# Mutational analysis of a nanobody against a Bacillota nucleotidyl transferase domain protein

A helix-borne phenylalanine, flanked by aliphatic and charged residues, marked the nanobody's site on the target, a polymerase nucleotidyl transferase domain-containing protein from Bacillota. Nothing was assayed: all structures and effects on binding were predicted by a model.

Target sequence: MSKQIFTIENITALVKPLAQKYHVKEVYLFGSYVRGEADENSDLDFLVFGGEGFKITHIFAFGEELREILQKCVDVFEINEINQDSEFYKTIMREKVLVV

Starting nanobody (VHH) sequence: DVQLVESGGGLVQPGGSLRLSCAASGFTGRIYAEGWFRQAPGKEREFIGAIDASDGDTYYADSEQGRFTISRDNSKNTLYLQMNSLRPEDTAVYYCAKRVGYTDGSEDYGYKDYWGQGTLVTVSS

Computed backbone of the complex, before any changes:
């Protein structure tokens, strides 16, 4: 695992080609990286919008390639998989930053 | 407790076949997707393929060359990976994973991925 603390610009550049490969419409970053609280051990947390036809199976593939490129633990959530009434959803919507 | 247990690994000669199994127990949430990954010595974990739990649709990594088939036996709640025409470069620890609705007993409000401990496949003469 990399000890690098990425900038949002670095993440954008690395993620963009991968989002095209998997036909992901939007990718957002949330969590410690967007709050300015990331350290060398922090995971990267992504929220994706894949649109019509995007499948749960693609989430596994996309997440693994993100992990490979970033050399970090990543968590990937698709926007329609999250309960909109949850505090988790509300937190994500409040802090998310578009990267693709 | 939630458990994913892979089995069926072992030593096999090049050109041989193995079928890996992934048995699940203790899940209280709905399983949305199931997948297979592998990690060869000194390499990063690699996606092999996945199956959508609702309709059985499969998706395989671009690097996969038609030698592996993912299937599921709903009556046994077991995921399978059929591996044919095995090569020495297929030597790895193979993991199953499941994406499950995260629930605390009232409502789903997210997802969690569960991983097995892995089963070793060695392809060697």
């Amino acid at each position: 695992m990399s000890k690098q603390i990425f900038t949002i610009e670095n993440i954008t550049a690395l993620v963009k080609p991968l989002a095209q490969k998997y036909h992901v419409k939007e990718v957002y970053l949330f969590g410690s990286y967007v709050r300015g609280e990331a350290d060398e051990n922090s995971d990267l947390d992504f929220l994706v919008f894949g649109g019509e036809g995007f499948k749960i199976t693609h989430i596994f593939a996309f997440g693994e390639e993100l992990r490979e490129i970033l050399q970090k633990c990543v968590d990937v959530f698709e926007i329609n998989e999250i309960n909109q009434d949850s505090e988790f959803y509300k937190t994500i919507m409040r802090e998310k930053v578009l990267v693709v | 407790d939630v458990q994913l247990v892979e089995s069926g690994g072992g030593l096999v000669q090049p050109g041989g076949s193995l079928r890996l199994s992934c048995a699940a127990s203790g899940f209280t949430g709905r399983i949305y997707a199931e997948g297979w990954f592998r990690q060869a010595p000194g390499k990063e974990r690699e996606f092999i393929g996945a199956i959508d739990a609702s309709d059985g649709d499969t998706y395989y990594a671009d690097s996969e060359q038609g030698r592996f088939t993912i299937s599921r036996d709903n009556s046994k709640n077991t995921l399978y990976l059929q591996m044919n025409s095995l090569r020495p470069e297929d030597t790895a620890v193979y993991y199953c994973a499941k994406r499950v609705g995260y629930t605390d007993g009232s409502e789903d409000y997210g997802y969690k991925d569960y991983w097995g401990q892995g089963t070793l496949v060695t392809v060697s003469s």

Numbering ran sequentially along each chain, not by an antibody scheme. Initially, binder A33, F37, F47, A97 and R99 surrounded target F60, while binder E44, R45, D57 and D62 formed salt bridges with target R67, E64, K55 and K21, respectively. Each variant was made from and compared with the reference, the best design up to that point.

## 1. Y59R/K98L/Y109W/Y111L

The Y59R/K98L/Y109W/Y111L mutations seemed to hurt predicted binding. In the reference, binder Y59 in CDR2 lay against target Y22, H58 and A61, while Y109 and Y111 in CDR3 met target F88 and E81. The variant could not be placed reliably. Disturbed aromatic packing may have contributed, but no mutation could be singled out.

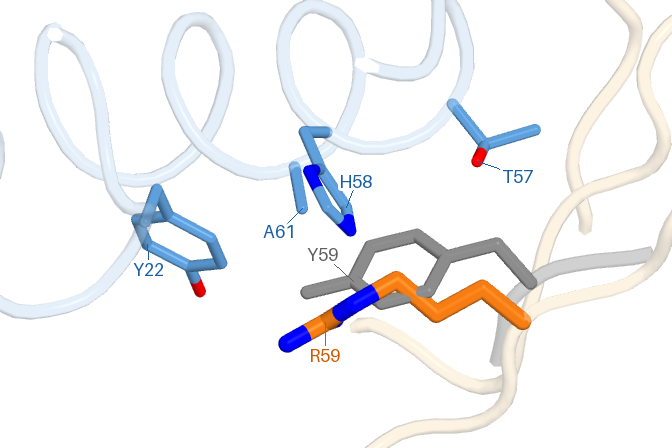
Binder Y59R beside target Y22, T57, H58 and A61, with the old side chain gray, the new one orange and target residues blue. These views use one predicted model apiece and draw its polar contacts as dashes; some don't hold up in repeat predictions, and the text doesn't count them.

## 2. D57S

Versus the reference, D57S was predicted to be about as good a binder, and was not kept. Serine gave up the CDR2 salt bridge and only grazed target K55 and T57, suggesting that this charge pair contributed little.

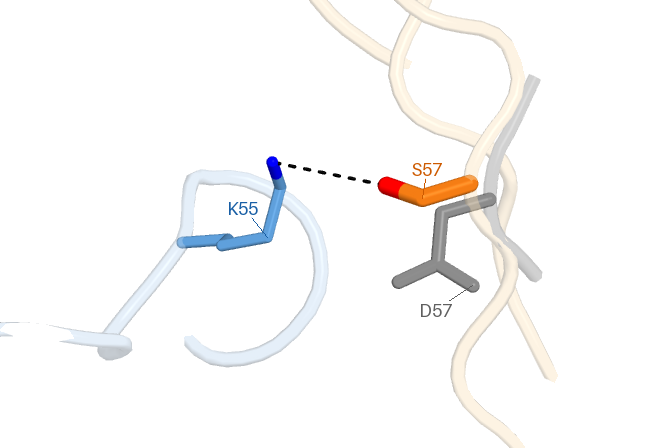
Binder D57S beside target K55.

## 3. E34L/R99I/E107F/Y111K

The E34L/R99I/E107F/Y111K variant's computed affinity was roughly maintained, leaving the reference unchanged. Binder I99 still met target I56 but lost arginine's contact with F60 and its hydrogen bond to the V76 backbone. Binder F107 now reached target F60, whereas K111 made no lasting contact. The pose also differed, so any compensation may have reflected a new way of docking.

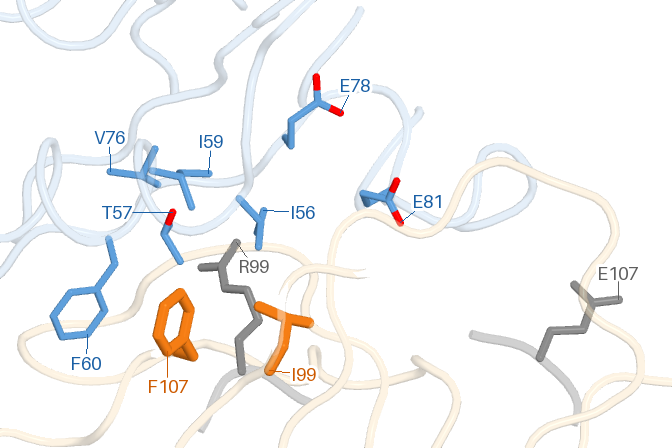
Binder R99I and E107F with target I56, T57, I59, F60, V76, E78 and E81.

## 4. Y32L/D52Y/D57F/Y111F

With Y32L/D52Y/D57F/Y111F in place, the nanobody was expected to bind worse. Aromatic rings replaced two CDR2 aspartates that had met target I56 and K55, and binder residue 111 lost its hydroxyl near target E81. The added bulk may have fitted poorly, although no dependable pose emerged to show this.

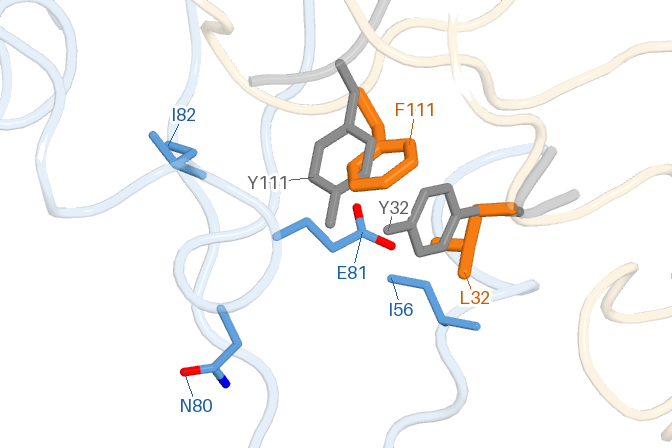
Binder Y111F and Y32L with target I56, N80, E81 and I82.

## 5. A50T/K98I/R99I/D108S

In silico, the A50T/K98I/R99I/D108S variant's affinity declined sharply relative to the reference. Binder A50 had rested on target T57, R99 on I56 and F60, and the D108 backbone had bonded to target N83. The variant's placement was uncertain. Because R99I had been tolerated in variant 3, the loss could not be assigned to it alone.

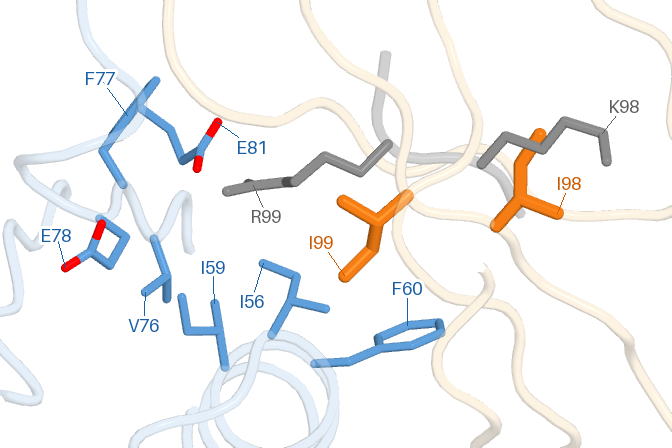
Binder R99I and K98I with target I56, I59, F60, V76, F77, E78 and E81.

## 6. A33W

The A33W mutation seemed to hurt predicted binding severely. The methyl group of binder A33, in CDR1, had fitted against target I56 and F60. With tryptophan, no reliable complex was found, probably because the indole was too large for that space.

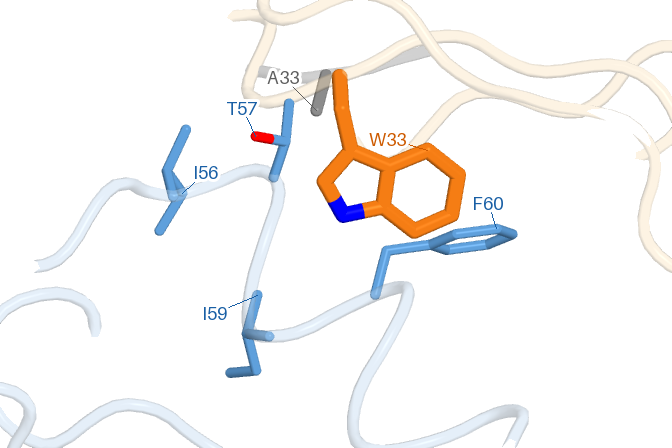
Binder A33W with target I56, T57, I59 and F60.

## 7. A33E/G35V/D52N/D57E

Versus the reference, A33E/G35V/D52N/D57E was modelled as a comparable binder, and was not adopted. Binder E33 preserved the packing against target I56 and F60 but brought a negative charge near target E81. Binder V35 reached F60, N52 stayed on I56, and E57 retained the bridge to K55. Binder Y111 also gained contacts with target V76 and I82, so added interactions may have offset the repulsion.

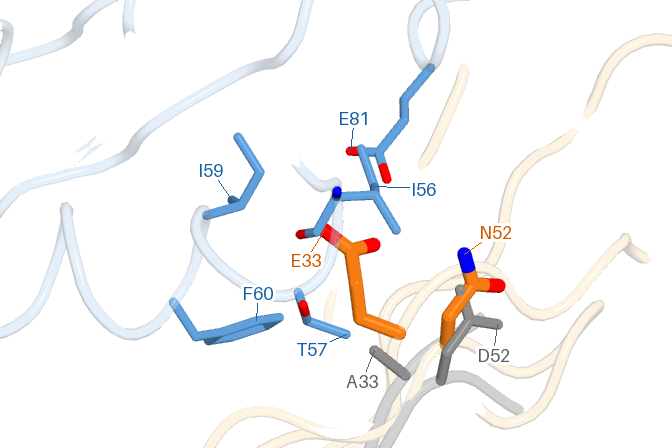
Binder A33E and D52N with target I56, T57, I59, F60 and E81.

## 8. Y32W/A33I/I51K/R99W

The Y32W/A33I/I51K/R99W variant's predicted affinity decreased greatly. Three binder side chains near target I56 became bulkier, and a lysine entered CDR2 near target T57. Crowding was a plausible cause, but the new contacts could not be established.

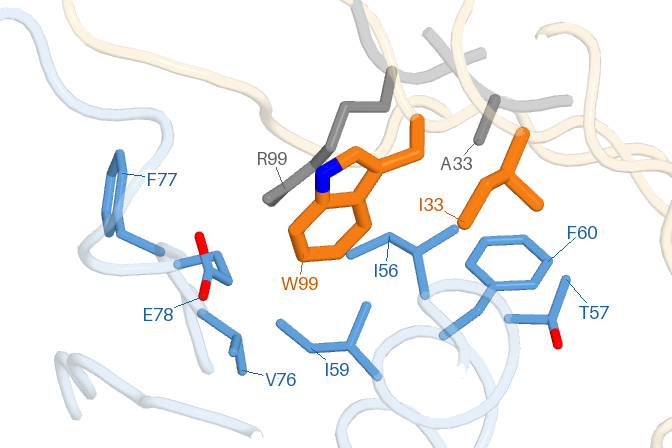
Binder R99W and A33I with target I56, T57, I59, F60, V76, F77 and E78.

## 9. R99F

With R99F in place, the nanobody was expected to bind about the same, and arginine was retained. Phenylalanine lost the hydrogen bond to target V76 but lay against I56, I59 and F60. Other contacts shifted, including a new salt bridge from binder D52 to target K55. Hydrophobic packing apparently could substitute for the polar interaction.

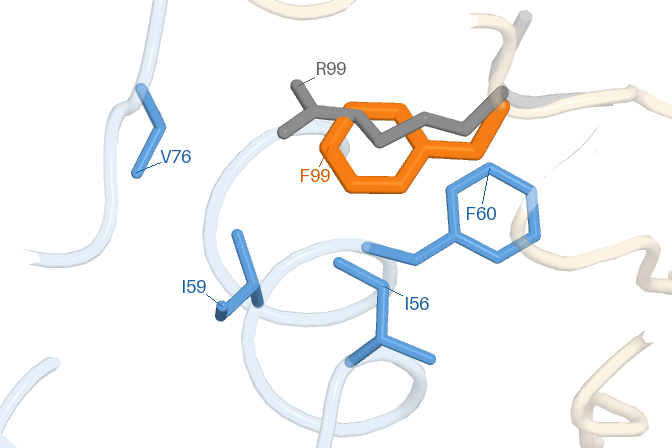
Binder R99F with target I56, I59, F60 and V76, the old binder superimposed on the new pose.

## 10. D108Y

In silico, the D108Y variant's affinity improved, making it the new reference. This CDR3 position bonded to target N83 through its backbone both before and after, so its own contacts did not explain the gain. Binder Y111 newly packed against target V76 and hydrogen-bonded to its backbone, suggesting an indirect effect on the loop.

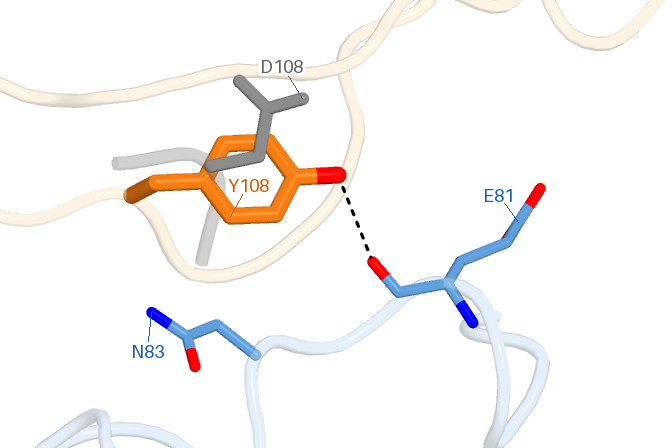
Binder D108Y with target E81 and N83.

## 11. Y111P

The Y111P mutation seemed to help predicted binding and was carried forward with D108Y. Proline surrendered the contacts with target V76 but remained against F77 and E81, while binder Y109 reached target S86. Proline restricts backbone motion and may have held CDR3 in a suitable shape.

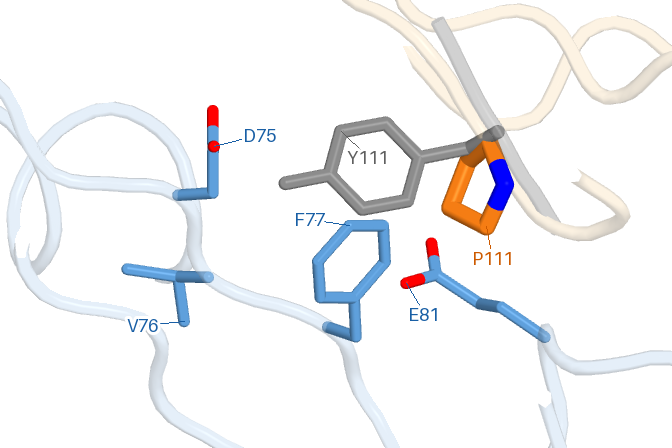
Binder Y111P with target D75, V76, F77 and E81.

## 12. R99V

Versus the reference, R99V was predicted to be a much weaker binder. By now, binder R99 packed against target I59 and F60, bonded to the V76 backbone and formed a salt bridge with E81. Valine yielded no trustworthy pose. It presumably offered neither arginine's polar reach nor phenylalanine's broad surface; the similar isoleucine had been tolerated only alongside other mutations in a different pose.

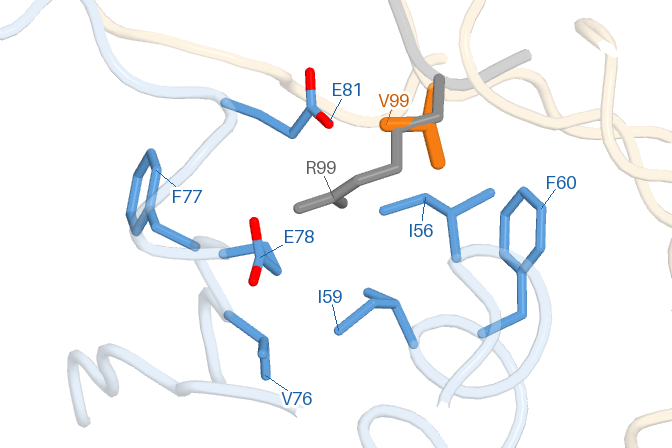
Binder R99V with target I56, I59, F60, V76, F77, E78 and E81.

## 13. E107K

The E107K variant's computed affinity was essentially maintained, and the reference stood. Binder E107 had only brushed target F88, and lysine found no stable partner, consistent with a peripheral CDR3 position indifferent to charge reversal.

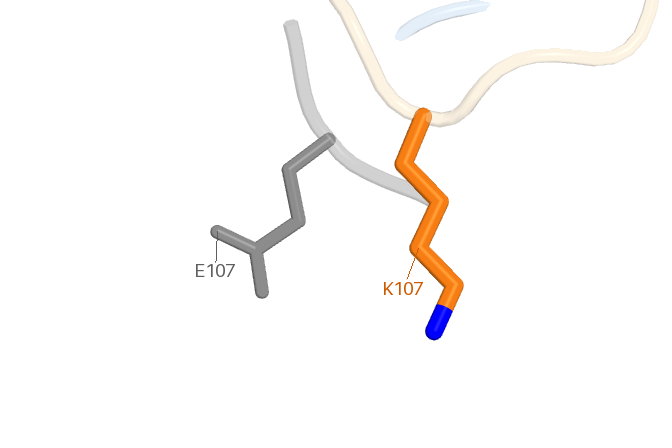
Binder E107K, the old binder superimposed on the new pose, with no target residue near enough to draw.

## 14. Y32L/A33V/G110Y/D113Q

With Y32L/A33V/G110Y/D113Q in place, the nanobody was expected to bind better, and all four mutations entered the reference. In CDR1, L32 stayed against target E81, while V33 kept F60 and added T57. In CDR3, Y110 set a ring against target F77 and F88 where glycine had offered no side chain, and Q113 settled onto F60. Binder Y102 also gained target E81 and I82. Broader packing probably explained the improvement, although no mutation was tested alone.

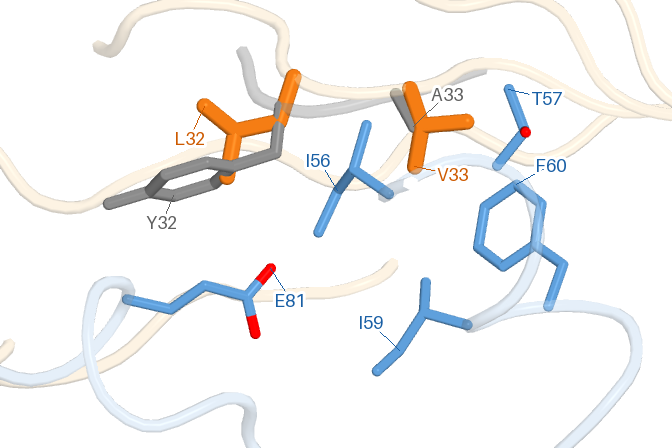
Binder A33V and Y32L with target I56, T57, I59, F60 and E81.

## 15. L32F/G35I/R99N/Y110F

In silico, the L32F/G35I/R99N/Y110F variant's affinity declined relative to the reference. Binder F32 and F110 preserved their predecessors' contacts, but the shorter N99 lost target I59, V76 and E81 and scarcely reached F60. Binder I35 met F60, while V33 lost both T57 and F60. New hydrogen bonds from CDR2 to target T57 and Y22 apparently did not compensate.

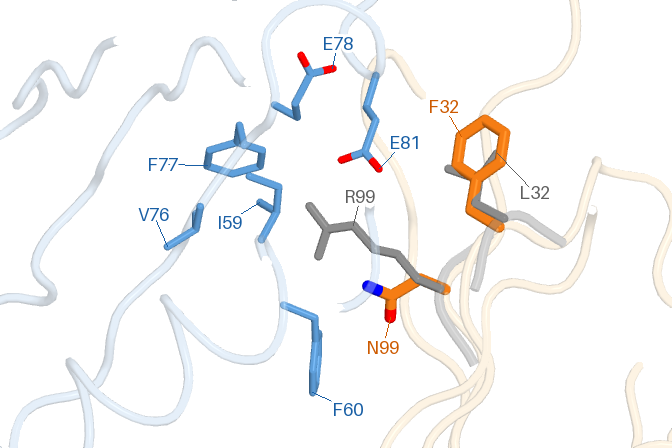
Binder R99N and L32F with target I59, F60, V76, F77, E78 and E81.

## 16. G35L

The G35L mutation seemed to hurt predicted binding. Leucine in CDR1 contacted target F60, which glycine had hardly touched, and CDR2 again gained hydrogen bonds. However, binder F37 lost F60, V33 lost T57, and E44 lost its bridge to R67, while binder D62 approached the like-charged target E65. Leucine may have displaced its neighbors, as isoleucine possibly did in variant 15; the smaller valine had been tolerated in variant 7.

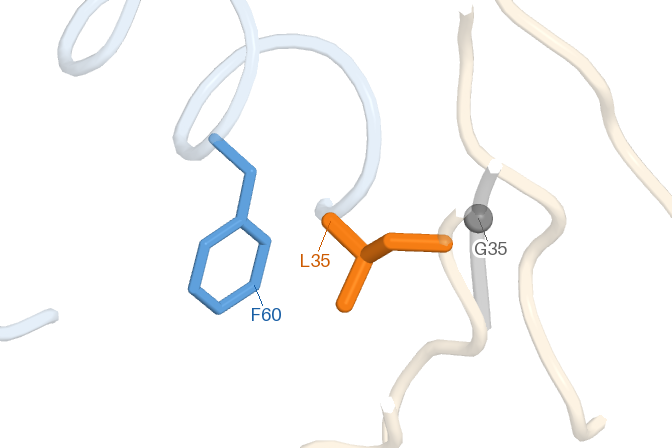
Binder G35L beside target F60.

## Final design and target preferences

Variant 14 was the best design overall. It carried Y32L/A33V/D108Y/G110Y/Y111P/D113Q and was predicted to bind far better than the start, with a confidently modelled interface.

Final sequence: DVQLVESGGGLVQPGGSLRLSCAASGFTGRILVEGWFRQAPGKEREFIGAIDASDGDTYYADSEQGRFTISRDNSKNTLYLQMNSLRPEDTAVYYCAKRVGYTDGSEYYYPKQYWGQGTLVTVSS

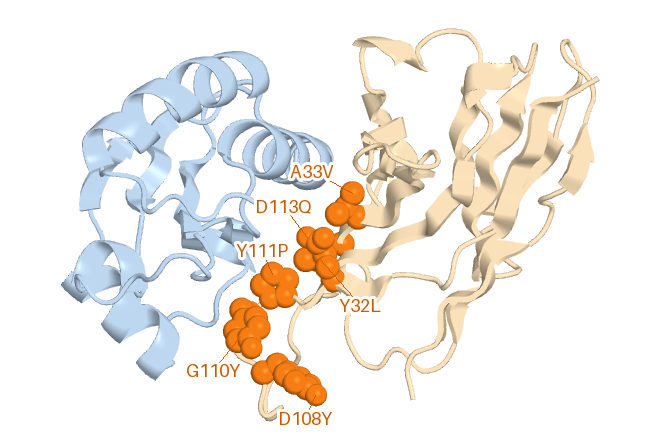
The final complex, with the target pale blue, the binder pale orange and side chains that differ from the start as orange spheres.

The predictions favored a close-fitting enclosure for target F60, built from aromatic binder F37 and F47, small V33 and A97, and Q113. At binder position 99 they favored arginine, which combined packing with polar bonds to target V76 and E81, although phenylalanine had matched it in the starting design. Further along CDR3, they favored tyrosine at 108, proline at 111 and, less certainly, an aromatic ring at 110 facing target F77 and F88.

Around this core, binder Y59 covered target Y22 and H58, and E44 and R45 paired with target R67 and E64, whereas charge at binder 57 and 107 mattered little. The predictions argued against tryptophan at 33, leucine-sized residues at 35, and short side chains at 99 in this pose.